Side-chain swaps in a nanobody against a phage terminase small subunit

One arginine stands out on the target, the phage terminase small subunit from Enterobacterales: the starting nanobody meets it through a salt bridge, a backbone hydrogen bond and side-chain packing. All structures and binding effects here are computed predictions, not measurements.

Target, possibly a single domain: REQPEQAAREGGSVRHASGDDLMLLQLAEDRRRLKGVQSTVKKAEIKVELLPKYAAWAEGVLAAGGAQQDDVLMYVMLWRIDAGDYAGALEIGRHALRHGWVMPLGNRN

Starting nanobody: QVQLQESGGGVVGPGGSLRLACAFSGRIFSIEMVAWFRQTPGEERDFVAAIIGEDGSPSYGDFVEGRFTITRDNAKNTVNLQMNFLKPEDTADYYCAAFAQDSTGKFKDYWGQGTQVTVSS

Co-folded model of the target and the binder:
Amino acid sequence: REQPEQAAREGGSVRHASGDDLMLLQLAEDRRRLKGVQSTVKKAEIKVELLPKYAAWAEGVLAAGGAQQDDVLMYVMLWRIDAGDYAGALEIGRHALRHGWVMPLGNRN
Amino acid sequence: QVQLQESGGGVVGPGGSLRLACAFSGRIFSIEMVAWFRQTPGEERDFVAAIIGEDGSPSYGDFVEGRFTITRDNAKNTVNLQMNFLKPEDTADYYCAAFAQDSTGKFKDYWGQGTQVTVSS
């Protein structure tokens, strides 16, 4: 459950290839769960529940400091905003803006 | 279409102050985050400051050292950067950027064209 060392893996170079990452699979499943929820309040509550699963990954990608686009972190940033974790969202957001990361397409689920 | 326009740049002596503004125009449903960056030719962008959410939680780059303050003015649709105790190394083009929803509800990132700040001795 606690996996800080996995978040520190090699600058995310293995992770920049879309679609072959276990984190992308986890994200797709969690997004599917959120898409089935109508209430914005309930979506926010679910995001609070889901976010811990991404924390070690986010910490590792940010600590590596690479400019490489990470789509998982773009959704984690939006979910942290919705969950009221503004400090955590700013950590991702300033990195994404510094390196020109592109926002995910469509709605922010 | 959402547009960002910076203003307030100029020439100032060391120790002086400037106030930058980032003005938003167009149909904006939600601005989630606004950040200021600076860049000198041939260098990477430096993060200066960001503000997020309706409550306006700020964050600053380490080099700021308490000299700058970012604020949001929802009535004027602006985000301002008050820069005090300016040093020659603060000379740069200053850019604002935002993550916001447009009038169709799509979440996008937006950038201004920059405003020059020159601190000369």
């Amino acid at each position: 459950r606690e996996q800080p060392e996995q978040a520190a893996r090699e600058g995310g170079s293995v992770r920049h290839a879309s679609g072959d990452d276990l984190m992308l699979l986890q994200l797709a499943e969690d997004r599917r769960r959120l898409k089935g929820v109508q209430s914005t309040v309930k979506k926010a509550e679910i995001k609070v529940e889901l976010l811990p699963k991404y924390a070690a990954w986010a910490e590792g990608v940010l600590a590596a400091g690479g400019a490489q686009q990470d789509d998982v972190l773009m959704y984690v940033m939006l979910w942290r905003i919705d969950a009221g974790d503004y400090a955590g969202a700013l950590e991702i957001g300033r990195h994404a803006l510094r390196h020109g990361w592109v926002m995910p397409l469509g709605n922010r689920n | 279409q959402v547009q960002l326009q910076e203003s307030g740049g100029g020439v100032v002596g060391p120790g002086g102050s400037l106030r930058l503004a980032c003005a938003f125009s167009g149909r904006i449903f939600s601005i989630e985050m606004v950040a200021w960056f600076r860049q000198t030719p041939g260098e990477e962008r430096d993060f200066v400051a960001a503000i997020i959410g309706e409550d306006g939680s700020p964050s600053y780059g380490d080099f700021v050292e308490g000299r700058f303050t970012i604020t949001r003015d929802n009535a004027k649709n602006t985000v301002n950067l008050q820069m005090n105790f300016l040093k020659p190394e603060d000379t740069a083009d200053y850019y604002c950027a935002a993550f916001a929803q447009d009038s169709t509800g799509k979440f996008k990132d937006y950038w201004g064209q920059g405003t020059q700040v020159t601190v000369s001795s």

Numbering is sequential along each chain. That arginine, target Arg98, lies on a largely hydrophobic helical face bordered by a loop. Every swap is in the binder, and each variant is built on and compared with the working design, the best so far. Swaps carry forward only where stated.

1. For methionine 33 to lysine, isoleucine 51 to leucine, glycine 53 to serine and aspartate 109 to glycine, predicted affinity is severely compromised. No reliable pose emerges. Binder Met33 lay against target Leu90 and Gly93, so burying a charge there is a plausible cost.

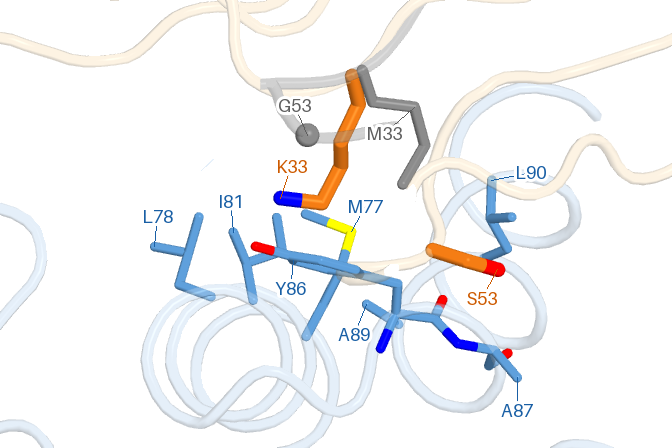
Methionine 33 to lysine and glycine 53 to serine, overlaid on the earlier pose near target Tyr86 and Leu90, with old side chains gray, new ones orange and target residues blue. The close-ups each come from a single predicted structure, whose polar contacts are dashed; only those that persist from model to model count as bonds in the text.

2. With aspartate 55 to tyrosine and phenylalanine 99 to tyrosine, the modelled complex weakens. Its pose is uncertain. Binder Phe99 sat among target Met74, Met77, Leu97 and Met103, which offer an added hydroxyl little hydrogen bonding.

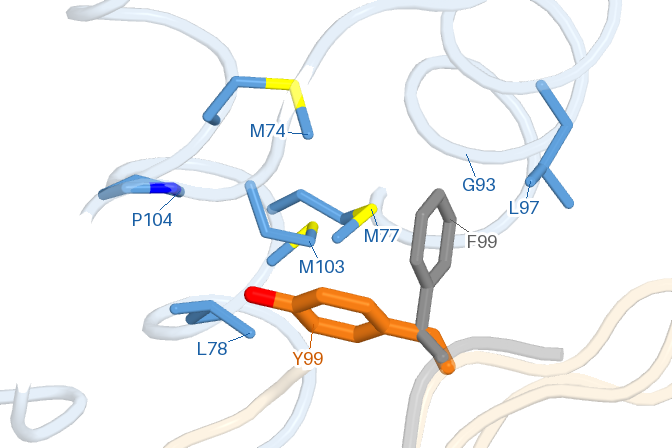
Phenylalanine 99 to tyrosine, overlaid near target Met77 and Leu97.

3. Isoleucine 51 to phenylalanine with isoleucine 52 to lysine is predicted to reduce affinity sharply. The binder finds no convincing position. Its Ile52 covered target Ile81, Tyr86, Ala89 and Leu90, a nonpolar patch that probably disfavors lysine.

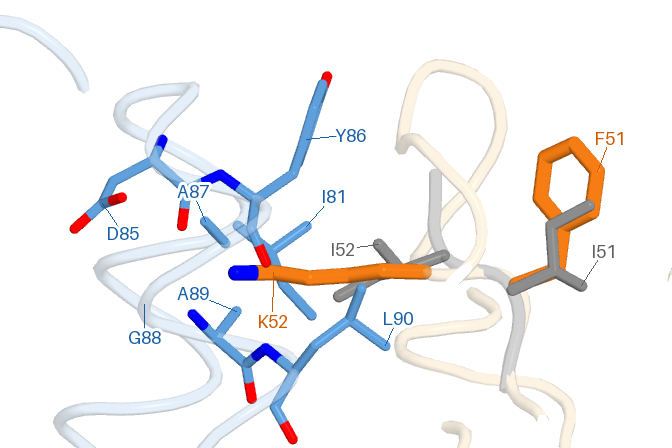
Isoleucine 51 to phenylalanine and isoleucine 52 to lysine, overlaid near target Ile81 and Tyr86.

4. Proline 58 to leucine with phenylalanine 99 to tyrosine likely makes a looser binder. The pose is again unresolved. Binder Pro58 had no lasting contact, and the recurrence of tyrosine 99 adds to the suspicion about its hydroxyl.

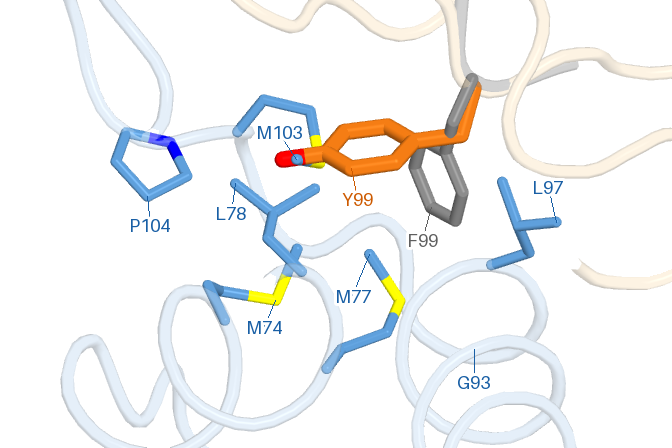
Phenylalanine 99 to tyrosine, overlaid near target Met74 and Met103.

5. For lysine 106 to proline, phenylalanine 107 to leucine and lysine 108 to tryptophan, predicted affinity is compromised. Binder Phe107 rested on target Leu78 and Met103, while the lysines made little or no contact. Without a dependable pose, the loss is unexplained.

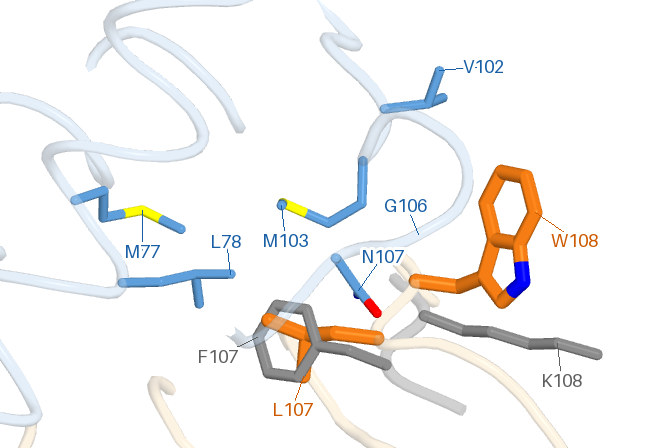
Phenylalanine 107 to leucine and lysine 108 to tryptophan near target Leu78 and Met103.

6. With isoleucine 52 to leucine and serine 59 to arginine, the modelled complex weakens. No pose is trustworthy. Binder Ser59 touched target Leu90 and hydrogen-bonded to Arg94, whose positive charge may repel a second arginine.

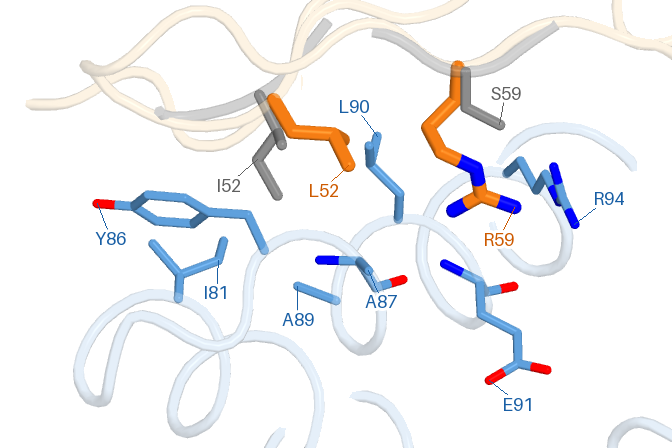
Isoleucine 52 to leucine and serine 59 to arginine, overlaid near target Leu90 and Arg94.

7. Proline 58 to glutamate with glycine 105 to asparagine is predicted to reduce affinity. The placement is uncertain. Binder Gly105 only grazed target Asn107, and Pro58 had no stable partner, so contacts do not explain the result.

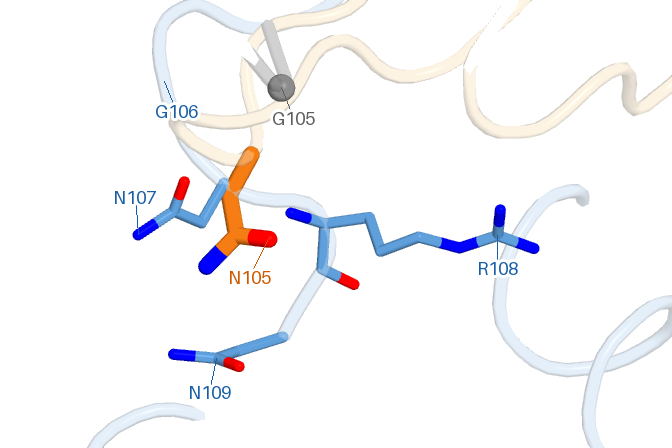
Glycine 105 to asparagine, overlaid near target Asn107.

8. Isoleucine 52 to leucine, proline 58 to threonine and lysine 106 to proline likely make a looser binder. No clear pose results. Of the three original residues, only Ile52 held steady contact, and leucine's different branching may fit its patch less well.

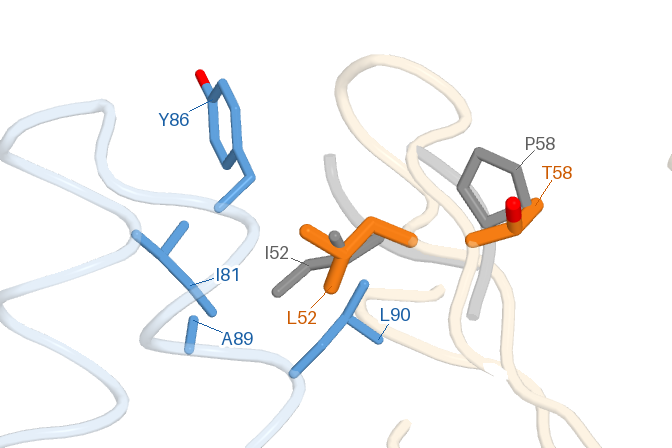
Isoleucine 52 to leucine and proline 58 to threonine near target Ile81 and Leu90.

9. For methionine 33 to isoleucine, proline 58 to threonine and aspartate 109 to asparagine, predicted affinity is improved. The pose shifts: binder residue 33 trades target Leu90 and Gly93 for Met77, Thr58 brushes target Leu90, and Ile52 leaves target Ala89. Where aspartate only skimmed the target loop, binder Asn109 hydrogen-bonds to the backbone of target Trp101, plausibly because an amide can donate a hydrogen bond. No swap is isolated, and all three enter the working design.

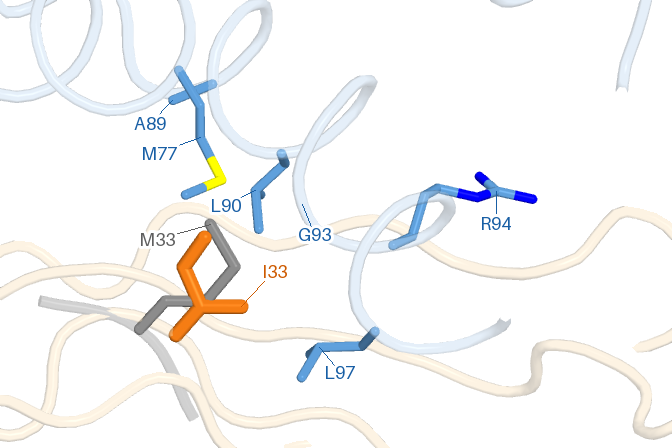
Methionine 33 to isoleucine near target Met77 and Leu90.

10. With isoleucine 52 to leucine and phenylalanine 107 to glutamate, the modelled complex weakens. The pose becomes unreliable. Binder Phe107 lay against target Leu78 and Arg108; glutamate might pair with the arginine but would probably cover the leucine poorly.

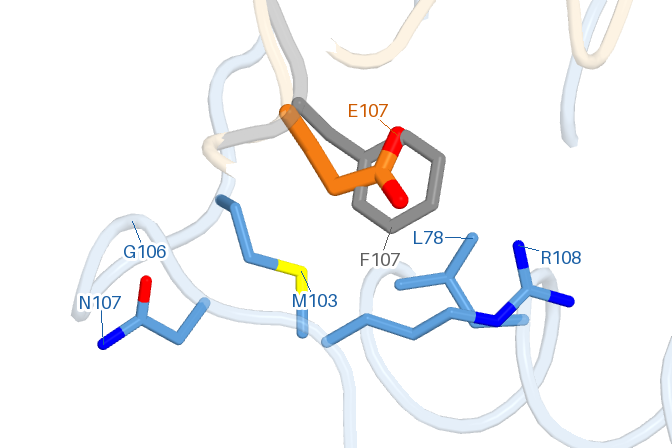
Phenylalanine 107 to glutamate near target Leu78 and Arg108.

11. Glutamate 54 to serine with phenylalanine 107 to leucine is predicted to enhance affinity greatly. Binder Leu107 keeps target Leu78, exchanges Arg108 for Met103 and forms a main-chain hydrogen bond with target Gly106. The smaller side chain may let the loops approach more closely, although it brought no net gain in variant 5's combination. Binder Ser54 now grazes target Ile81, and binder Gln101 meets target Arg108. Both swaps join the working design.

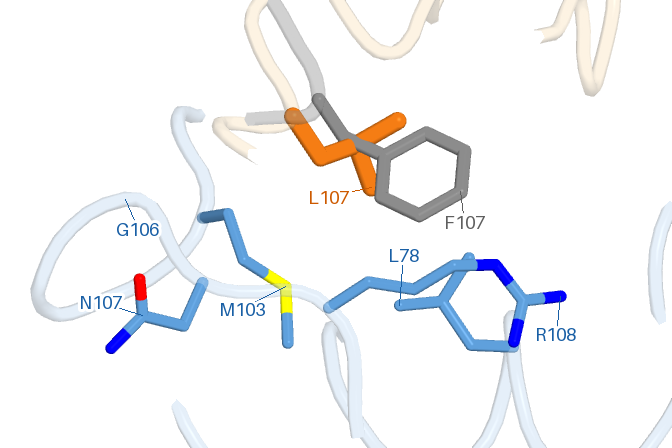
Phenylalanine 107 to leucine near target Leu78, Met103 and Gly106.

12. Isoleucine 52 to leucine, lysine 106 to proline and lysine 108 to tryptophan likely make a looser binder. Binder Leu52 keeps isoleucine's partners and Trp108 reaches target Val102, but residue 106 loses target Gly106. Binder Ile33 trades target Ile81 for Leu97, and Gln101 leaves target Arg108. These mixed changes identify no single cause.

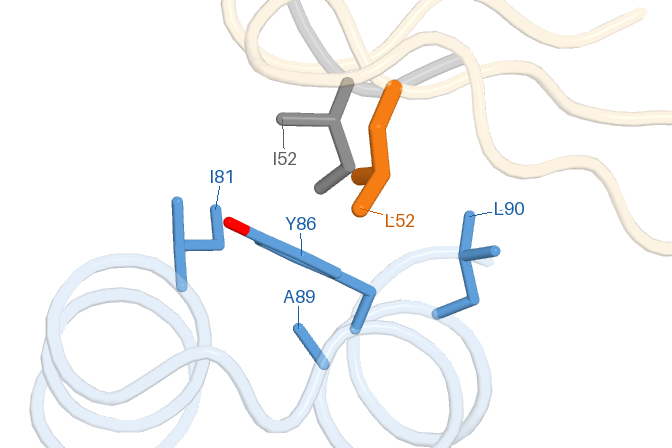
Isoleucine 52 to leucine near target Ile81, Tyr86 and Leu90.

13. For phenylalanine 99 to leucine, threonine 104 to arginine, lysine 106 to proline and lysine 108 to tryptophan, predicted affinity is improved. Binder Leu99 keeps target Met77 and Leu97 but releases Met74 and Ala96, while residue 104 still has no lasting contact. Binder Pro106 and Trp108 both meet target Pro104, and Trp108 also covers Val102. Binder Asn109 adds hydrogen bonds to the backbone of target Ala96 and Leu97, and Leu107 moves its main-chain bond from target Gly106 to Met103. Binder Glu32 and Gln101 lose target Arg108. The proline and tryptophan also appeared in variant 12, so any benefit seems to depend on context, perhaps room freed at position 99. All four swaps enter the working design.

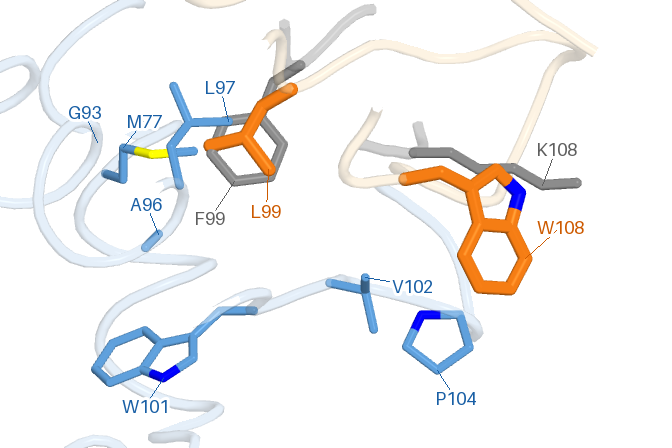
Phenylalanine 99 to leucine and lysine 108 to tryptophan near target Leu97, Val102 and Pro104.

14. With isoleucine 33 to leucine, leucine 107 to isoleucine and asparagine 109 to tryptophan, the modelled complex weakens greatly. No credible pose remains. Binder Asn109 bonded to the backbone of target Ala96, Leu97 and Trp101, a network a bulky indole is unlikely to reproduce.

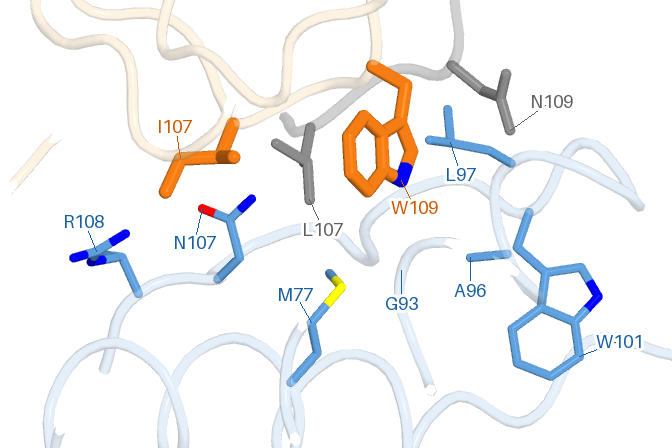
Asparagine 109 to tryptophan and leucine 107 to isoleucine near target Leu97 and Trp101.

15. Isoleucine 33 to phenylalanine, serine 59 to tyrosine and glycine 105 to valine are predicted to reduce affinity sharply. The pose is unresolved. Binder Ile33 fitted against target Met77 and Ile81, Ser59 touched target Leu90, and Gly105 skirted the target loop. Each swap adds bulk, suggesting crowding.

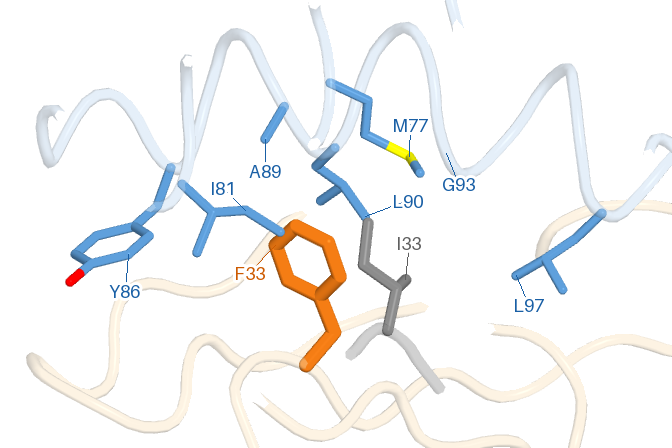
Isoleucine 33 to phenylalanine near target Met77 and Ile81.

16. Alanine 50 to histidine, serine 57 to threonine and asparagine 109 to glutamate likely make a much looser binder. Its placement is uncertain. Binder Ala50 and Ser57, beside target Leu90 and Tyr86 respectively, both grow. Charged glutamate also cannot donate hydrogen bonds to the target backbone as asparagine presumably did.

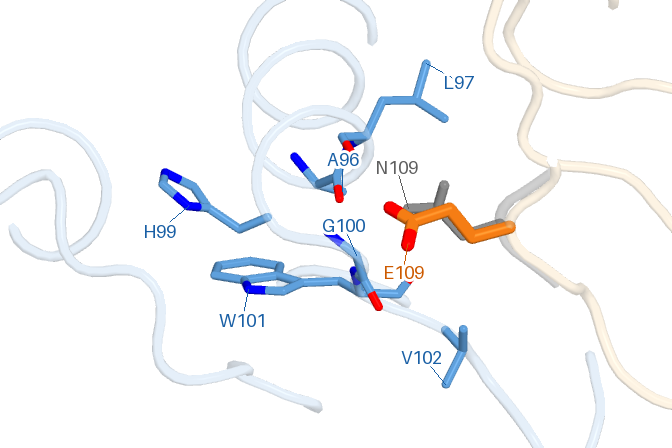
Asparagine 109 to glutamate, overlaid near target Ala96, Leu97 and Trp101.

17. For glutamate 32 to glutamine, proline 106 to lysine, leucine 107 to tyrosine and tryptophan 108 to tyrosine, predicted affinity is severely compromised. No firm pose emerges. Binder residues 32 and 107 touched target Leu78, and 106 to 108 lined target Val102, Met103 and Pro104. More polar replacements along that stretch may disrupt the fit.

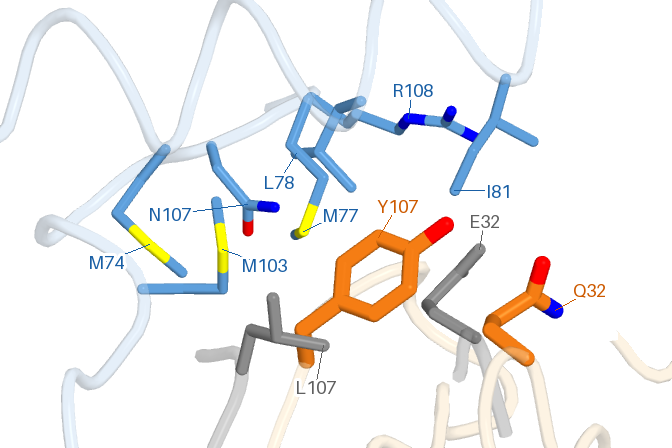
Leucine 107 to tyrosine and glutamate 32 to glutamine near target Leu78 and Met103.

18. With isoleucine 51 to glutamate, isoleucine 52 to aspartate, leucine 99 to tyrosine and tryptophan 108 to glutamine, the modelled complex weakens greatly. The pose is indeterminate. Binder Ile52, Leu99 and Trp108 all covered nonpolar target surfaces, where charged or polar groups would probably shed water without compensation.

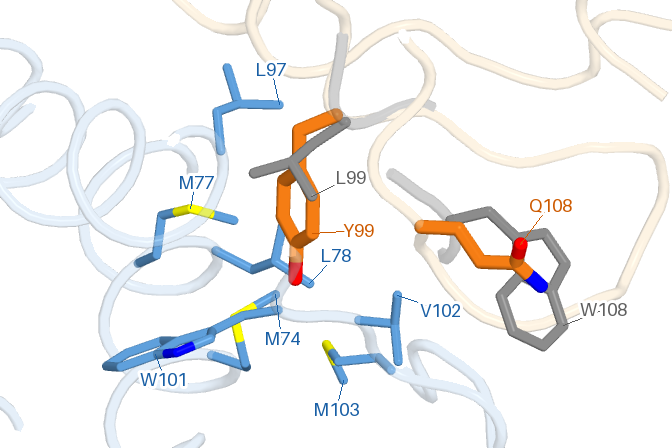
Leucine 99 to tyrosine and tryptophan 108 to glutamine, overlaid near target Leu97 and Val102.

The best design is variant 13, which includes the swaps of variants 9 and 11. Its interface is modelled with confidence, and its predicted binding is far better than at the start.

Final nanobody: QVQLQESGGGVVGPGGSLRLACAFSGRIFSIEIVAWFRQTPGEERDFVAAIIGSDGSTSYGDFVEGRFTITRDNAKNTVNLQMNFLKPEDTADYYCAALAQDSRGPLWNYWGQGTQVTVSS

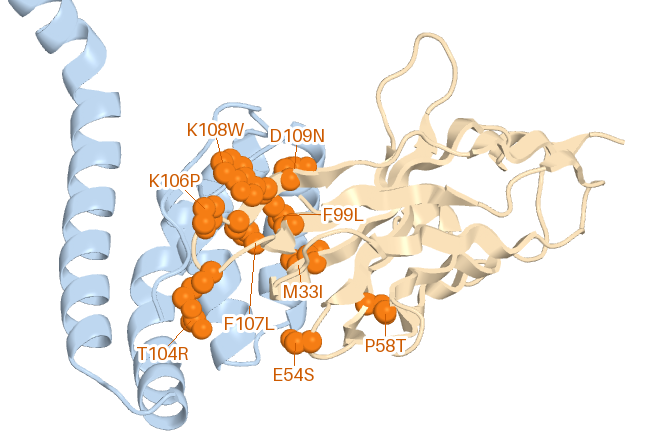
The final complex, with the target pale blue, the binder pale orange and changed side chains as orange spheres.

The predictions favor aliphatic side chains against the target's helices: binder Ile33 on Met77 and Ile81, Ile52 on Ile81, Tyr86 and Leu90, Leu99 on Met77 and Leu97, and Leu107 on Leu78. Along the target loop, they favor binder Pro106 and Trp108 in this combination, with Asn109 bonding to the target backbone. The unchanged framework supplies the rest: binder Phe37, Glu44 and Arg45 engage target Arg98, and Phe47 meets target Arg94.

Although no swap was tested alone, the predictions argue against charge at binder positions 33, 52 and 107, leucine at 52, tyrosine at 99, large residues at 59, and tryptophan or glutamate at 109.